Engineer: A phenylalanine on a helix, near several aliphatic side chains and a scattering of lysines, marks this site on the bacterial ribonuclease P protein component. The binder is a nanobody, numbered sequentially rather than by an antibody scheme.

Target: MKNLSRFTKKEIKQFFSSARATYKSPELTILVRQKTDSHARILIVASRKVGNAPQRNKLKRQLRAIFYEEKLFQGNLDCAVLLRKKAQELLFKQLKEILVHHVT

Starting binder: QVQLVESGGGLVQAGGSLRLSCAASGITDDIYGMGWYRQAPGKERELVAGIILILGMPYYADSVKGRFTISRDNAKNTVYLQMNSLKPEDTAVYYCAAERFGPGKSTYWGQGTQVTVSS

Folding the sequences together gives this model.
């Protein structure tokens, strides 16, 4: 499971320079690129506009759970989920459908 | 239209400090980063420092870590480069840059501001 580790600062810059958007909505944006490690990784970004700290942390936990439970780390794409202003309006089921559809 | 206007360059003695500013207008949602590159005569343009905008995360070239600090004023849409402990090898034209998502996407550049560090 070491290959499911977080992106380093250097890797984050590299991710953004090479990634493309596959989904944009008032709730979130999904960026993808070809994975650079043996396992795909997820970066989750939540600004203060998304909610207070507990609300942001809940969304992050939900997205990480989806990424692991749907085995997206076994796929070919690294991804970033950029949470936007309306992200709190999404149900867990909706988050899952969006992430799985646009990461696989 | 993205426009980047640099200021703050000049002549300074080694060990001195300068602060560069980059005022940005027309920023689009496909721009992920802003920062500074530099080019000395006869050399290729190289990264100095930048910020991943949505993260507020700064990044630096190894040659300037600990001496230079990048920061941002969101209200004025302006990025700053505080340059301390300047060395003659920091002499270059400094360019503000706005970087876009995706491979092959061109970077937006300012006109540049000269920084000259005398020994």
């Amino acid at each position: 499971m070491k290959n499911l580790s977080r992106f380093t600062k250097k890797e984050i810059k590299q991710f953004f320079s090479s990634a493309r958007a596959t989904y944009k909505s008032p709730e979130l944006t999904i960026l993808v690129r070809q994975k650079t490690d043996s396992h795909a990784r997820i970066l989750i970004v939540a600004s203060r506009k998304v909610g207070n700290a507990p609300q942001r942390n809940k969304l992050k936990r939900q997205l990480r759970a989806i990424f692991y439970e749907e085995k997206l780390f076994q796929g070919n794409l690294d991804c970033a989920v950029l949470l936007r202003k309306k992200a709190q309006e999404l149900l867990f089921k909706q988050l899952k459908e969006i992430l799985v559809h646009h990461v696989t | 239209q993205v426009q980047l206007v640099e200021s703050g360059g000049g002549l300074v003695q080694a060990g001195g400090s300068l602060r560069l500013s980059c005022a940005a207008s027309g920023i689009t949602d496909d721009i992920y980063g802003m920062g500074w590159y530099r080019q000395a005569p006869g050399k290729e343009r190289e990264l100095v420092a930048g910020i991943i905008l949505i993260l507020g995360m700064p990044y630096y070239a190894d040659s300037v870590k600990g001496r230079f600090t990048i920061s941002r004023d969101n209200a004025k849409n302006t990025v700053y480069l505080q340059m301390n402990s300047l060395k003659p090898e920091d002499t270059a034209v400094y360019y503000c840059a706005a970087e876009r998502f995706g491979p092959g996407k061109s970077t937006y550049w300012g006109q540049g501001t000269q920084v000259t560090v005398s020994s």

Analyst: All structures and binding effects here are computed estimates, untested by experiment. The phenylalanine is target F16, initially contacted by binder Y32 in CDR1, I52, I54 and L55 in CDR2, and F101 in CDR3. Binder D29 forms a salt bridge with target K24. Mutations are always in the binder, and each mutant is compared with the incumbent, the best design so far.

Engineer: Y59 in CDR2 rests against target K13. Is Y59L predicted to make the binder less effective?

Analyst: Yes, less effective. Leucine reaches target K9 and K13, and binder E99 gains a salt bridge to K13, though P103 leaves target S18. The added contacts don't explain the loss. Perhaps a flat ring suits the lysine's hydrocarbon stem better.

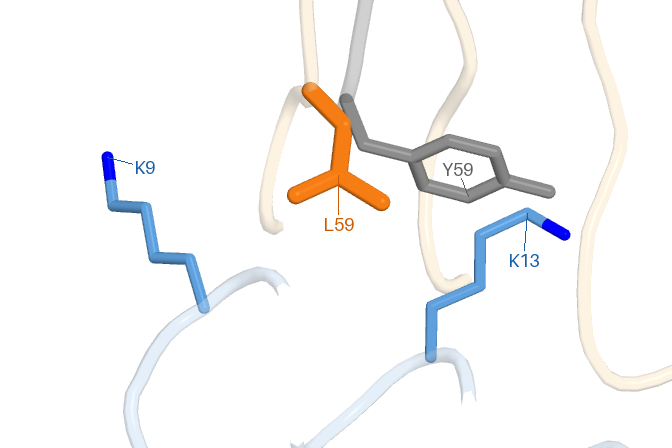
Y59L beside target K9 and K13, with the old side chain gray, the new one orange and target residues blue. Throughout, dashed lines are the polar contacts of just the one model drawn; a bond that most other predictions lack is treated as absent in the text.

Engineer: G102 in CDR3 makes a backbone hydrogen bond with target A19. What is the expected outcome of G102V?

Analyst: Probably greatly diminished binding. No reliable pose emerges. Glycine allows close approach and unusual backbone angles, either of which a branched side chain may prevent.

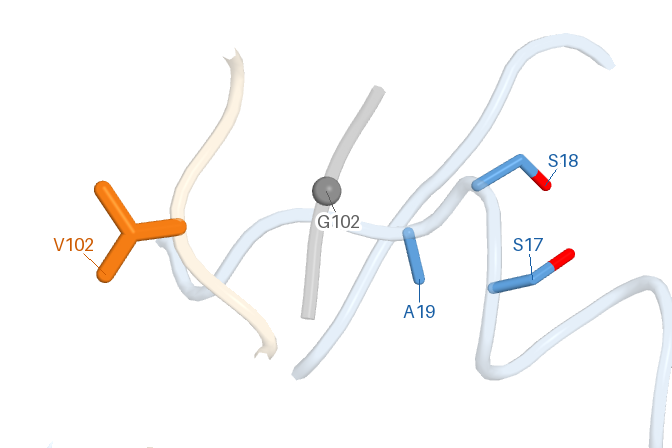
G102V laid onto the earlier pose, near target S17, S18 and A19.

Engineer: I52 in CDR2 touches target K13 and F16. If the incumbent acquires I52W, which way would binding move?

Analyst: Sharply downward, most likely. The model cannot place the mutant with confidence. Tryptophan is plausibly too bulky for this spot against the helix.

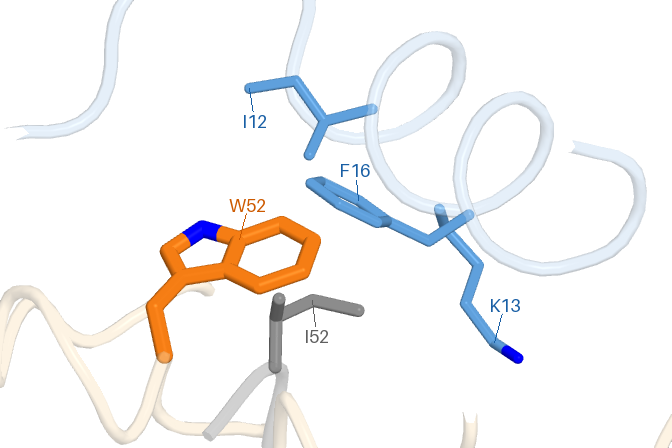
I52W with target I12, K13 and F16.

Engineer: G33 in CDR1 has no steady contact with the target. Does G33I improve predicted binding?

Analyst: No, it makes it worse. The pose becomes uncertain, so contacts offer no explanation. This arrangement of the loops may lack room for the side chain.

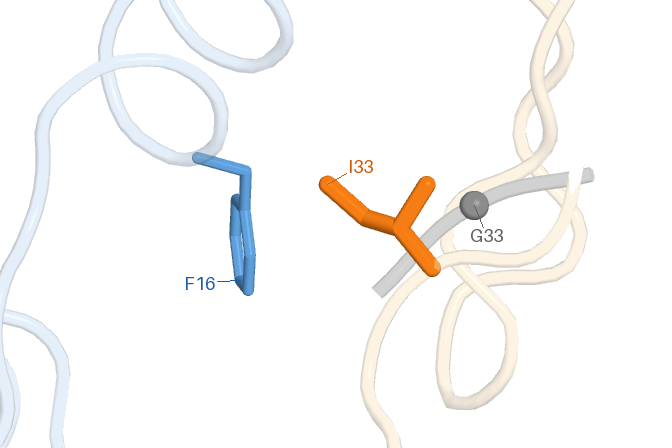
G33I near target F16.

Engineer: What's the verdict on I52Y, again replacing the isoleucine against target K13 and F16?

Analyst: Unfavorable: much weaker predicted binding, without a dependable pose. Two aromatics now fare badly here, suggesting a space shaped for something more compact.

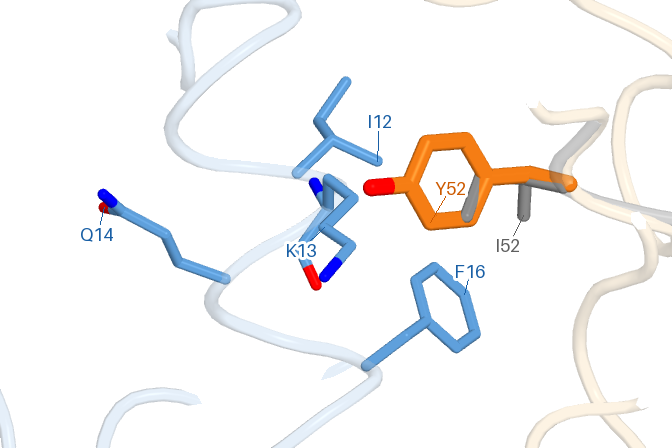
I52Y superimposed on the earlier pose, with target I12, K13, Q14 and F16.

Engineer: F101 lies against target F16 and L31. Does F101I leave the binder less effective in the model?

Analyst: No, more effective, and this becomes the incumbent. Isoleucine keeps F16 but gives up L31. Binder L55 gains target I12, and the G102 backbone bond moves from target A19 to F16. A smaller hydrophobe may let CDR3 settle better along the helix.

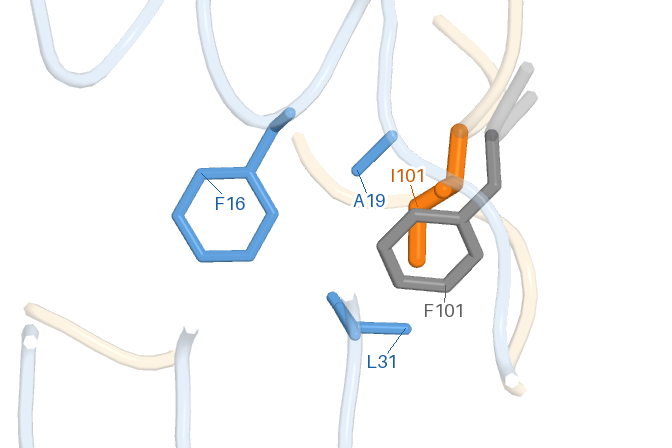
F101I with target F16, A19 and L31.

Engineer: In this incumbent, G102 bonds to the backbone of target F16 and S17. What should we expect from G102T?

Analyst: Probably much poorer binding. No convincing pose is found. Threonine branches like valine, and this close approach to the helix seems to accommodate neither.

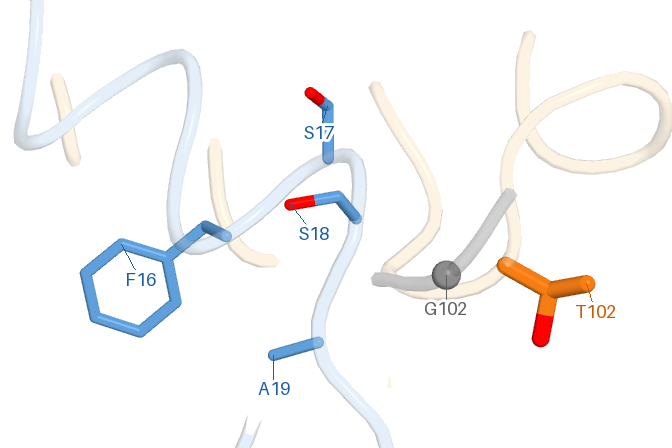
G102T overlaid on the earlier pose, beside target F16, S17, S18 and A19.

Engineer: I54 touches target F16, V45 and L82, while G104 and K105 in CDR3 have no steady partners. Where would I54V+G104T+K105R send binding?

Analyst: Upward, most likely, giving a new incumbent with a shifted pose. V54 keeps only F16, and T104 grazes target R20. R105 hydrogen-bonds to the backbone of target F16, S17 and A19 and lies against S17 and S18. Binder D29 adds a salt bridge to target R84, Y32 trades S17 for L82, and target I12 passes from L55 to I52.

Arginine can donate several hydrogen bonds, which suits the free carbonyls at a helix end. That is a plausible explanation, but the three mutations arrive together, so none can take the credit alone.

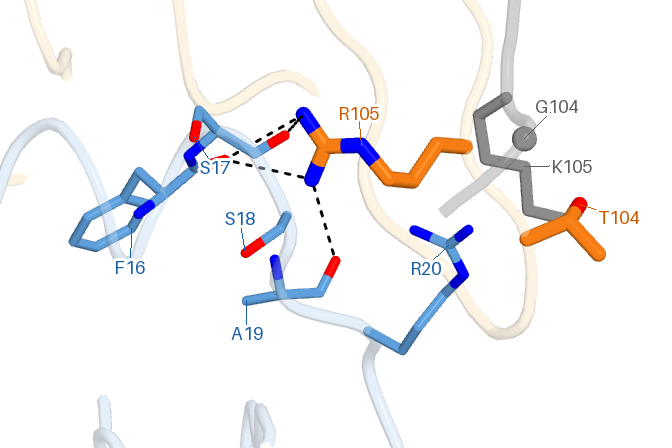
K105R and G104T with target F16, S17, S18, A19 and R20, the old binder laid onto the new pose.

Engineer: G102 now pairs with the backbone of target A21. Does G102T improve predicted binding in this setting?

Analyst: No, it's roughly neutral, and the incumbent stays. Threonine preserves the A21 bond, while L55 gains target I12 and I101 loses F16. The shifted loop apparently has room that it lacked before.

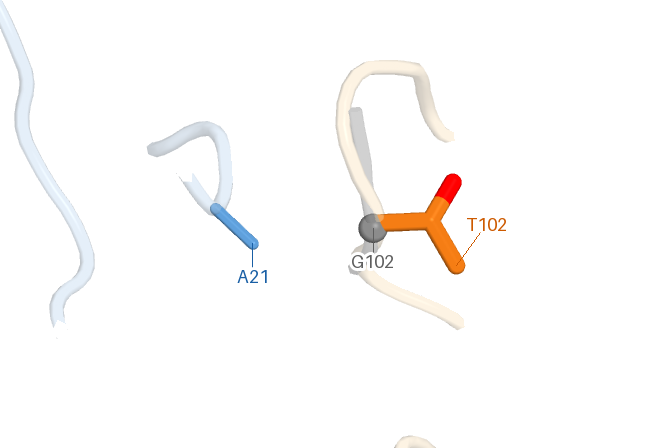
G102T beside target A21.

Engineer: And the verdict on G102L, at that same glycine bonded to target A21?

Analyst: Unfavorable: far weaker modeled binding. Leucine leans on target A21 and K24, but the backbone bond disappears. I101 swaps F16 for L31, and CDR2 adds hydrophobic contacts. Since threonine keeps the bond and is tolerated, losing it may be the decisive cost.

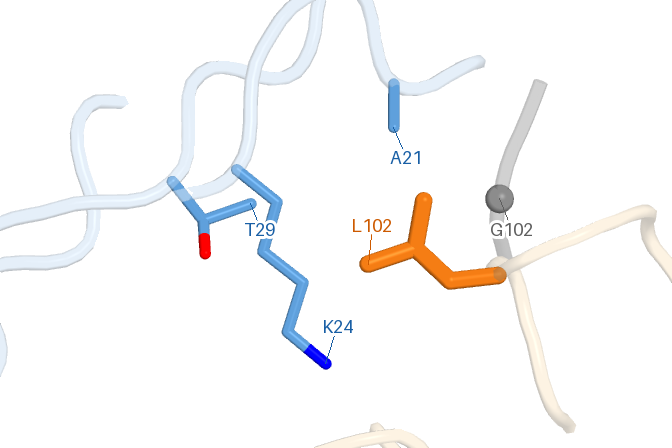
G102L with target A21, K24 and T29.

Engineer: Y32 covers target F16, L31 and L82, L55 touches V45, and I101 meets F16 and R20. Is Y32N+L55P+I101M expected to make the binder less effective?

Analyst: Yes, far less effective, with no trustworthy pose. Asparagine removes a broad hydrophobic surface, proline constrains the backbone, and methionine adds flexibility. Their shares of the loss cannot be separated.

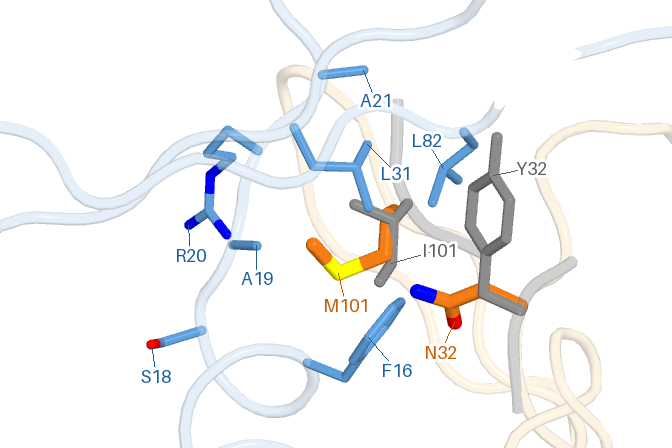
I101M and Y32N placed on the earlier pose, with target F16, S18, A19, R20, A21, L31 and L82.

Engineer: Y59 still rests on target K13. What is the expected outcome of Y59I?

Analyst: Probably diminished binding. Isoleucine retains K13 and V54 gains target L82, but Y32 and I101 both lose F16. Two aliphatic replacements now trail tyrosine, so its ring may help seat the binder.

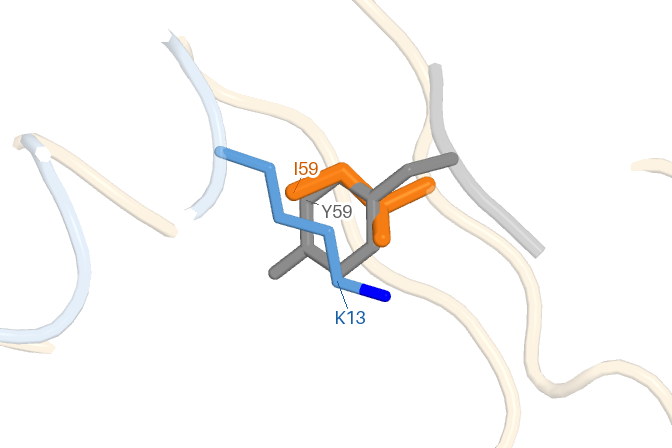
Y59I against target K13.

Engineer: G33 still lacks a steady partner. If the present incumbent acquires G33I, which way would binding move?

Analyst: Upward, most likely, and the mutant takes over as incumbent. I33 packs against target F16 with the other contacts preserved. The same mutation hurts the starting design, so the intervening changes presumably open a space that isoleucine can fill.

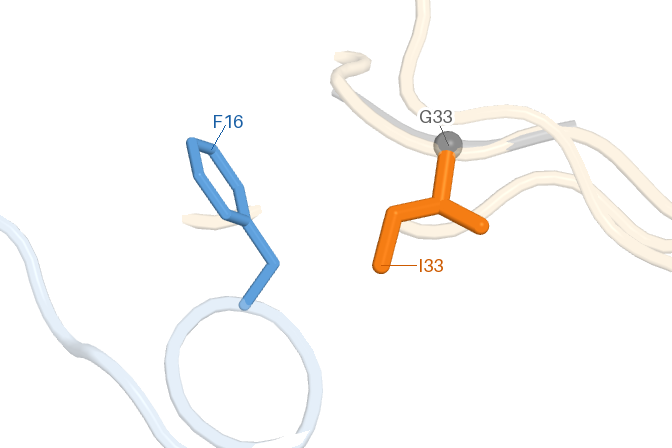
G33I next to target F16.

Engineer: With I33 against target F16, does I33F improve predicted binding?

Analyst: No, it makes it much worse. The ring meets target K13 instead, and the pose shifts. Despite some new contacts, D29 loses target R84, Y59 loses K13 and I101 loses F16. Phenylalanine probably overfills the space and displaces the binder.

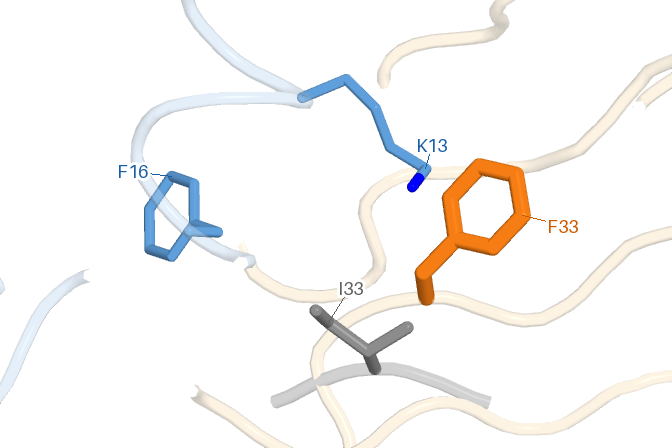
I33F with target K13 and F16.

Engineer: L55 touches target V45, on a strand. What's the verdict on L55G?

Analyst: Unfavorable: much weaker predicted binding, and no settled pose. Glycine removes a hydrophobic contact and may also loosen CDR2, so leucine could matter more than its modest footprint suggests.

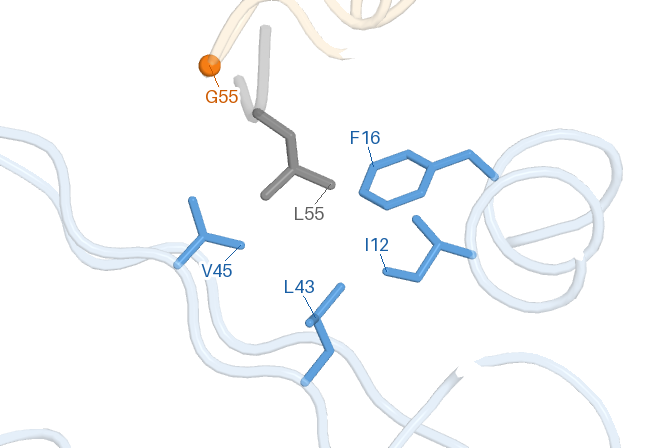
L55G mapped onto the earlier pose, with target I12, F16, L43 and V45.

Engineer: D29 bridges target K24 and R84, Y32 covers F16, L31 and L82, and R105 bonds to the backbone of F16, S17 and A19. Would D29E+Y32F+R105E make the binder less effective?

Analyst: Yes, far less effective by prediction, and its placement is unresolved. Glutamate cannot donate arginine's hydrogen bonds and should be repelled by backbone carbonyls. That makes R105E the natural suspect, though the longer acid at 29 or the missing hydroxyl at 32 could contribute.

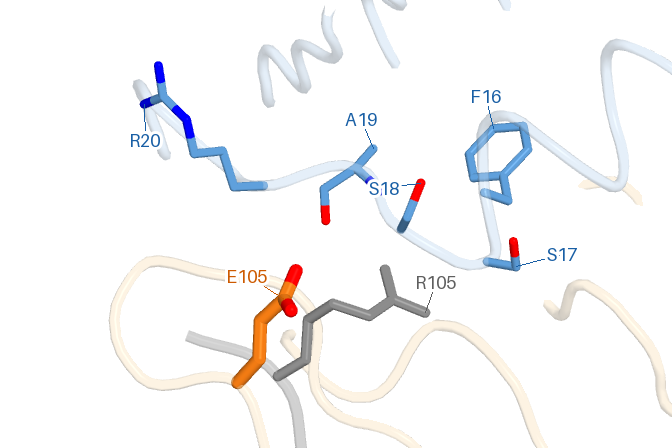
R105E near target F16, S17, S18, A19 and R20.

Engineer: What do you expect from I33K, replacing the isoleucine on target F16?

Analyst: Probably greatly diminished binding. Lysine still touches F16 and adds a hydrogen bond to target S17. That bond likely fails to repay the cost of putting a charge into hydrophobic packing, on an already basic surface.

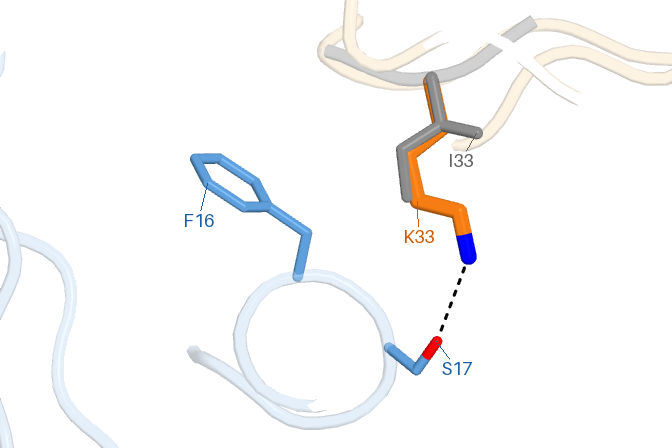
I33K with target F16 and S17.

Engineer: Y32 spans target F16, L31 and L82, I52 meets I12 and F16, and P103 brushes R20 and A21. Which way would Y32I+I52L+P103V move binding?

Analyst: Steeply downward, most likely. I32 and L52 each keep only F16, while V103 brushes the same residues as proline. Gains elsewhere, including a salt bridge from binder D30 to target K24, don't compensate. Reduced hydrophobic coverage or a looser CDR3 could be responsible.

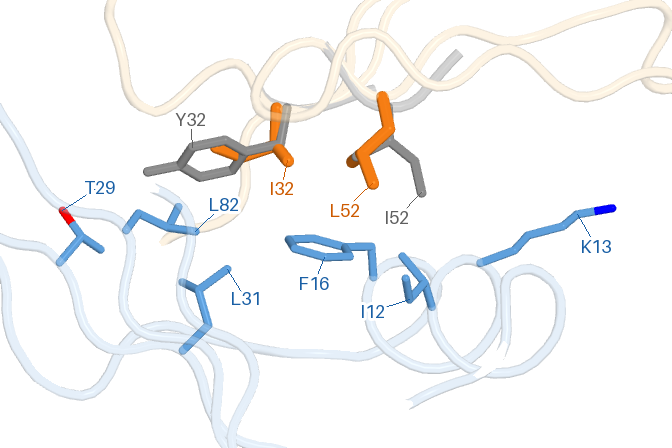
Y32I and I52L with target I12, K13, F16, T29, L31 and L82.

Engineer: Does I52L alone, at that contact with target I12 and F16, improve predicted binding?

Analyst: No, it makes it worse. Leucine keeps F16 but loses I12, which L55 picks up. The two isomers are the same size, so branching seems to matter. The drop is smaller than the triple mutant's, implying an additional cost from Y32I, P103V or both.

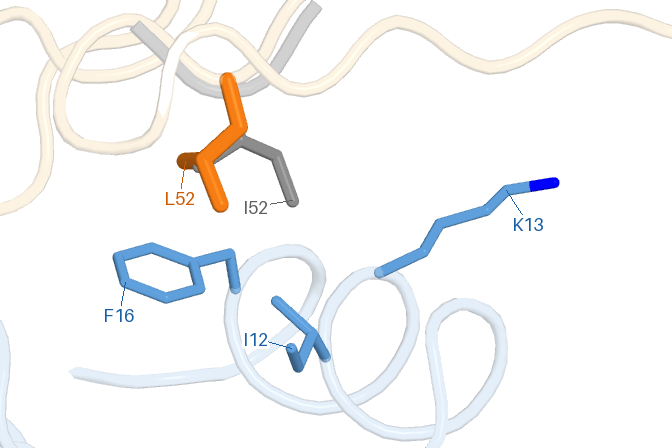
I52L with target I12, K13 and F16.

Engineer: Which design comes out best overall?

Analyst: The one carrying G33I+I54V+F101I+G104T+K105R. Its predicted binding is far better than the start's, and its interface is modeled with confidence.

Final binder: QVQLVESGGGLVQAGGSLRLSCAASGITDDIYIMGWYRQAPGKERELVAGIILVLGMPYYADSVKGRFTISRDNAKNTVYLQMNSLKPEDTAVYYCAAERIGPTRSTYWGQGTQVTVSS

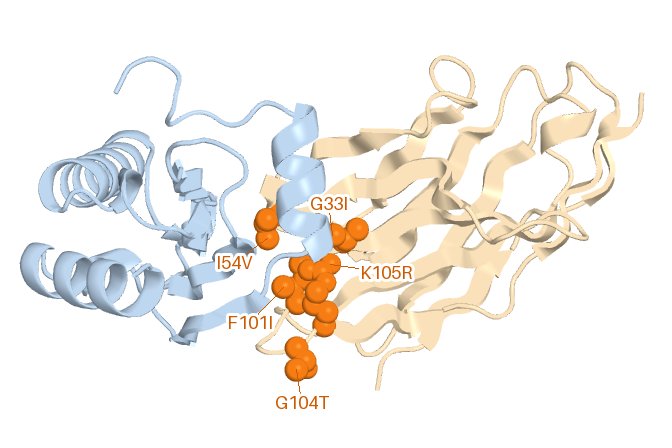
The whole final complex, target pale blue and binder pale orange, with side chains that differ from the start as orange spheres.

Engineer: What does this target want from a binder?

Analyst: The predictions favor a fitted hydrophobic enclosure around target F16: compact, branched I33, I52, V54 and I101, with Y32 extending to target L31 and L82. Alongside it, binder L55 covers target V45, M57 meets K9 and I12, and Y59 lies on K13. The favored polar contacts are an acid at binder 29 facing target K24 and R84, arginine at 105 bonding to the helix-end backbone, and glycine at 102, or threonine in the shifted pose, pairing with target A21.

They disfavor aromatics or leucine at binder 52, phenylalanine or lysine at 33, glycine at 55, leucine or isoleucine at 59, and side chains at 102 that disrupt its backbone bond. Extra contacts alone do not ensure better predicted binding, and the room available at 33 and 102 appears to depend on the pose.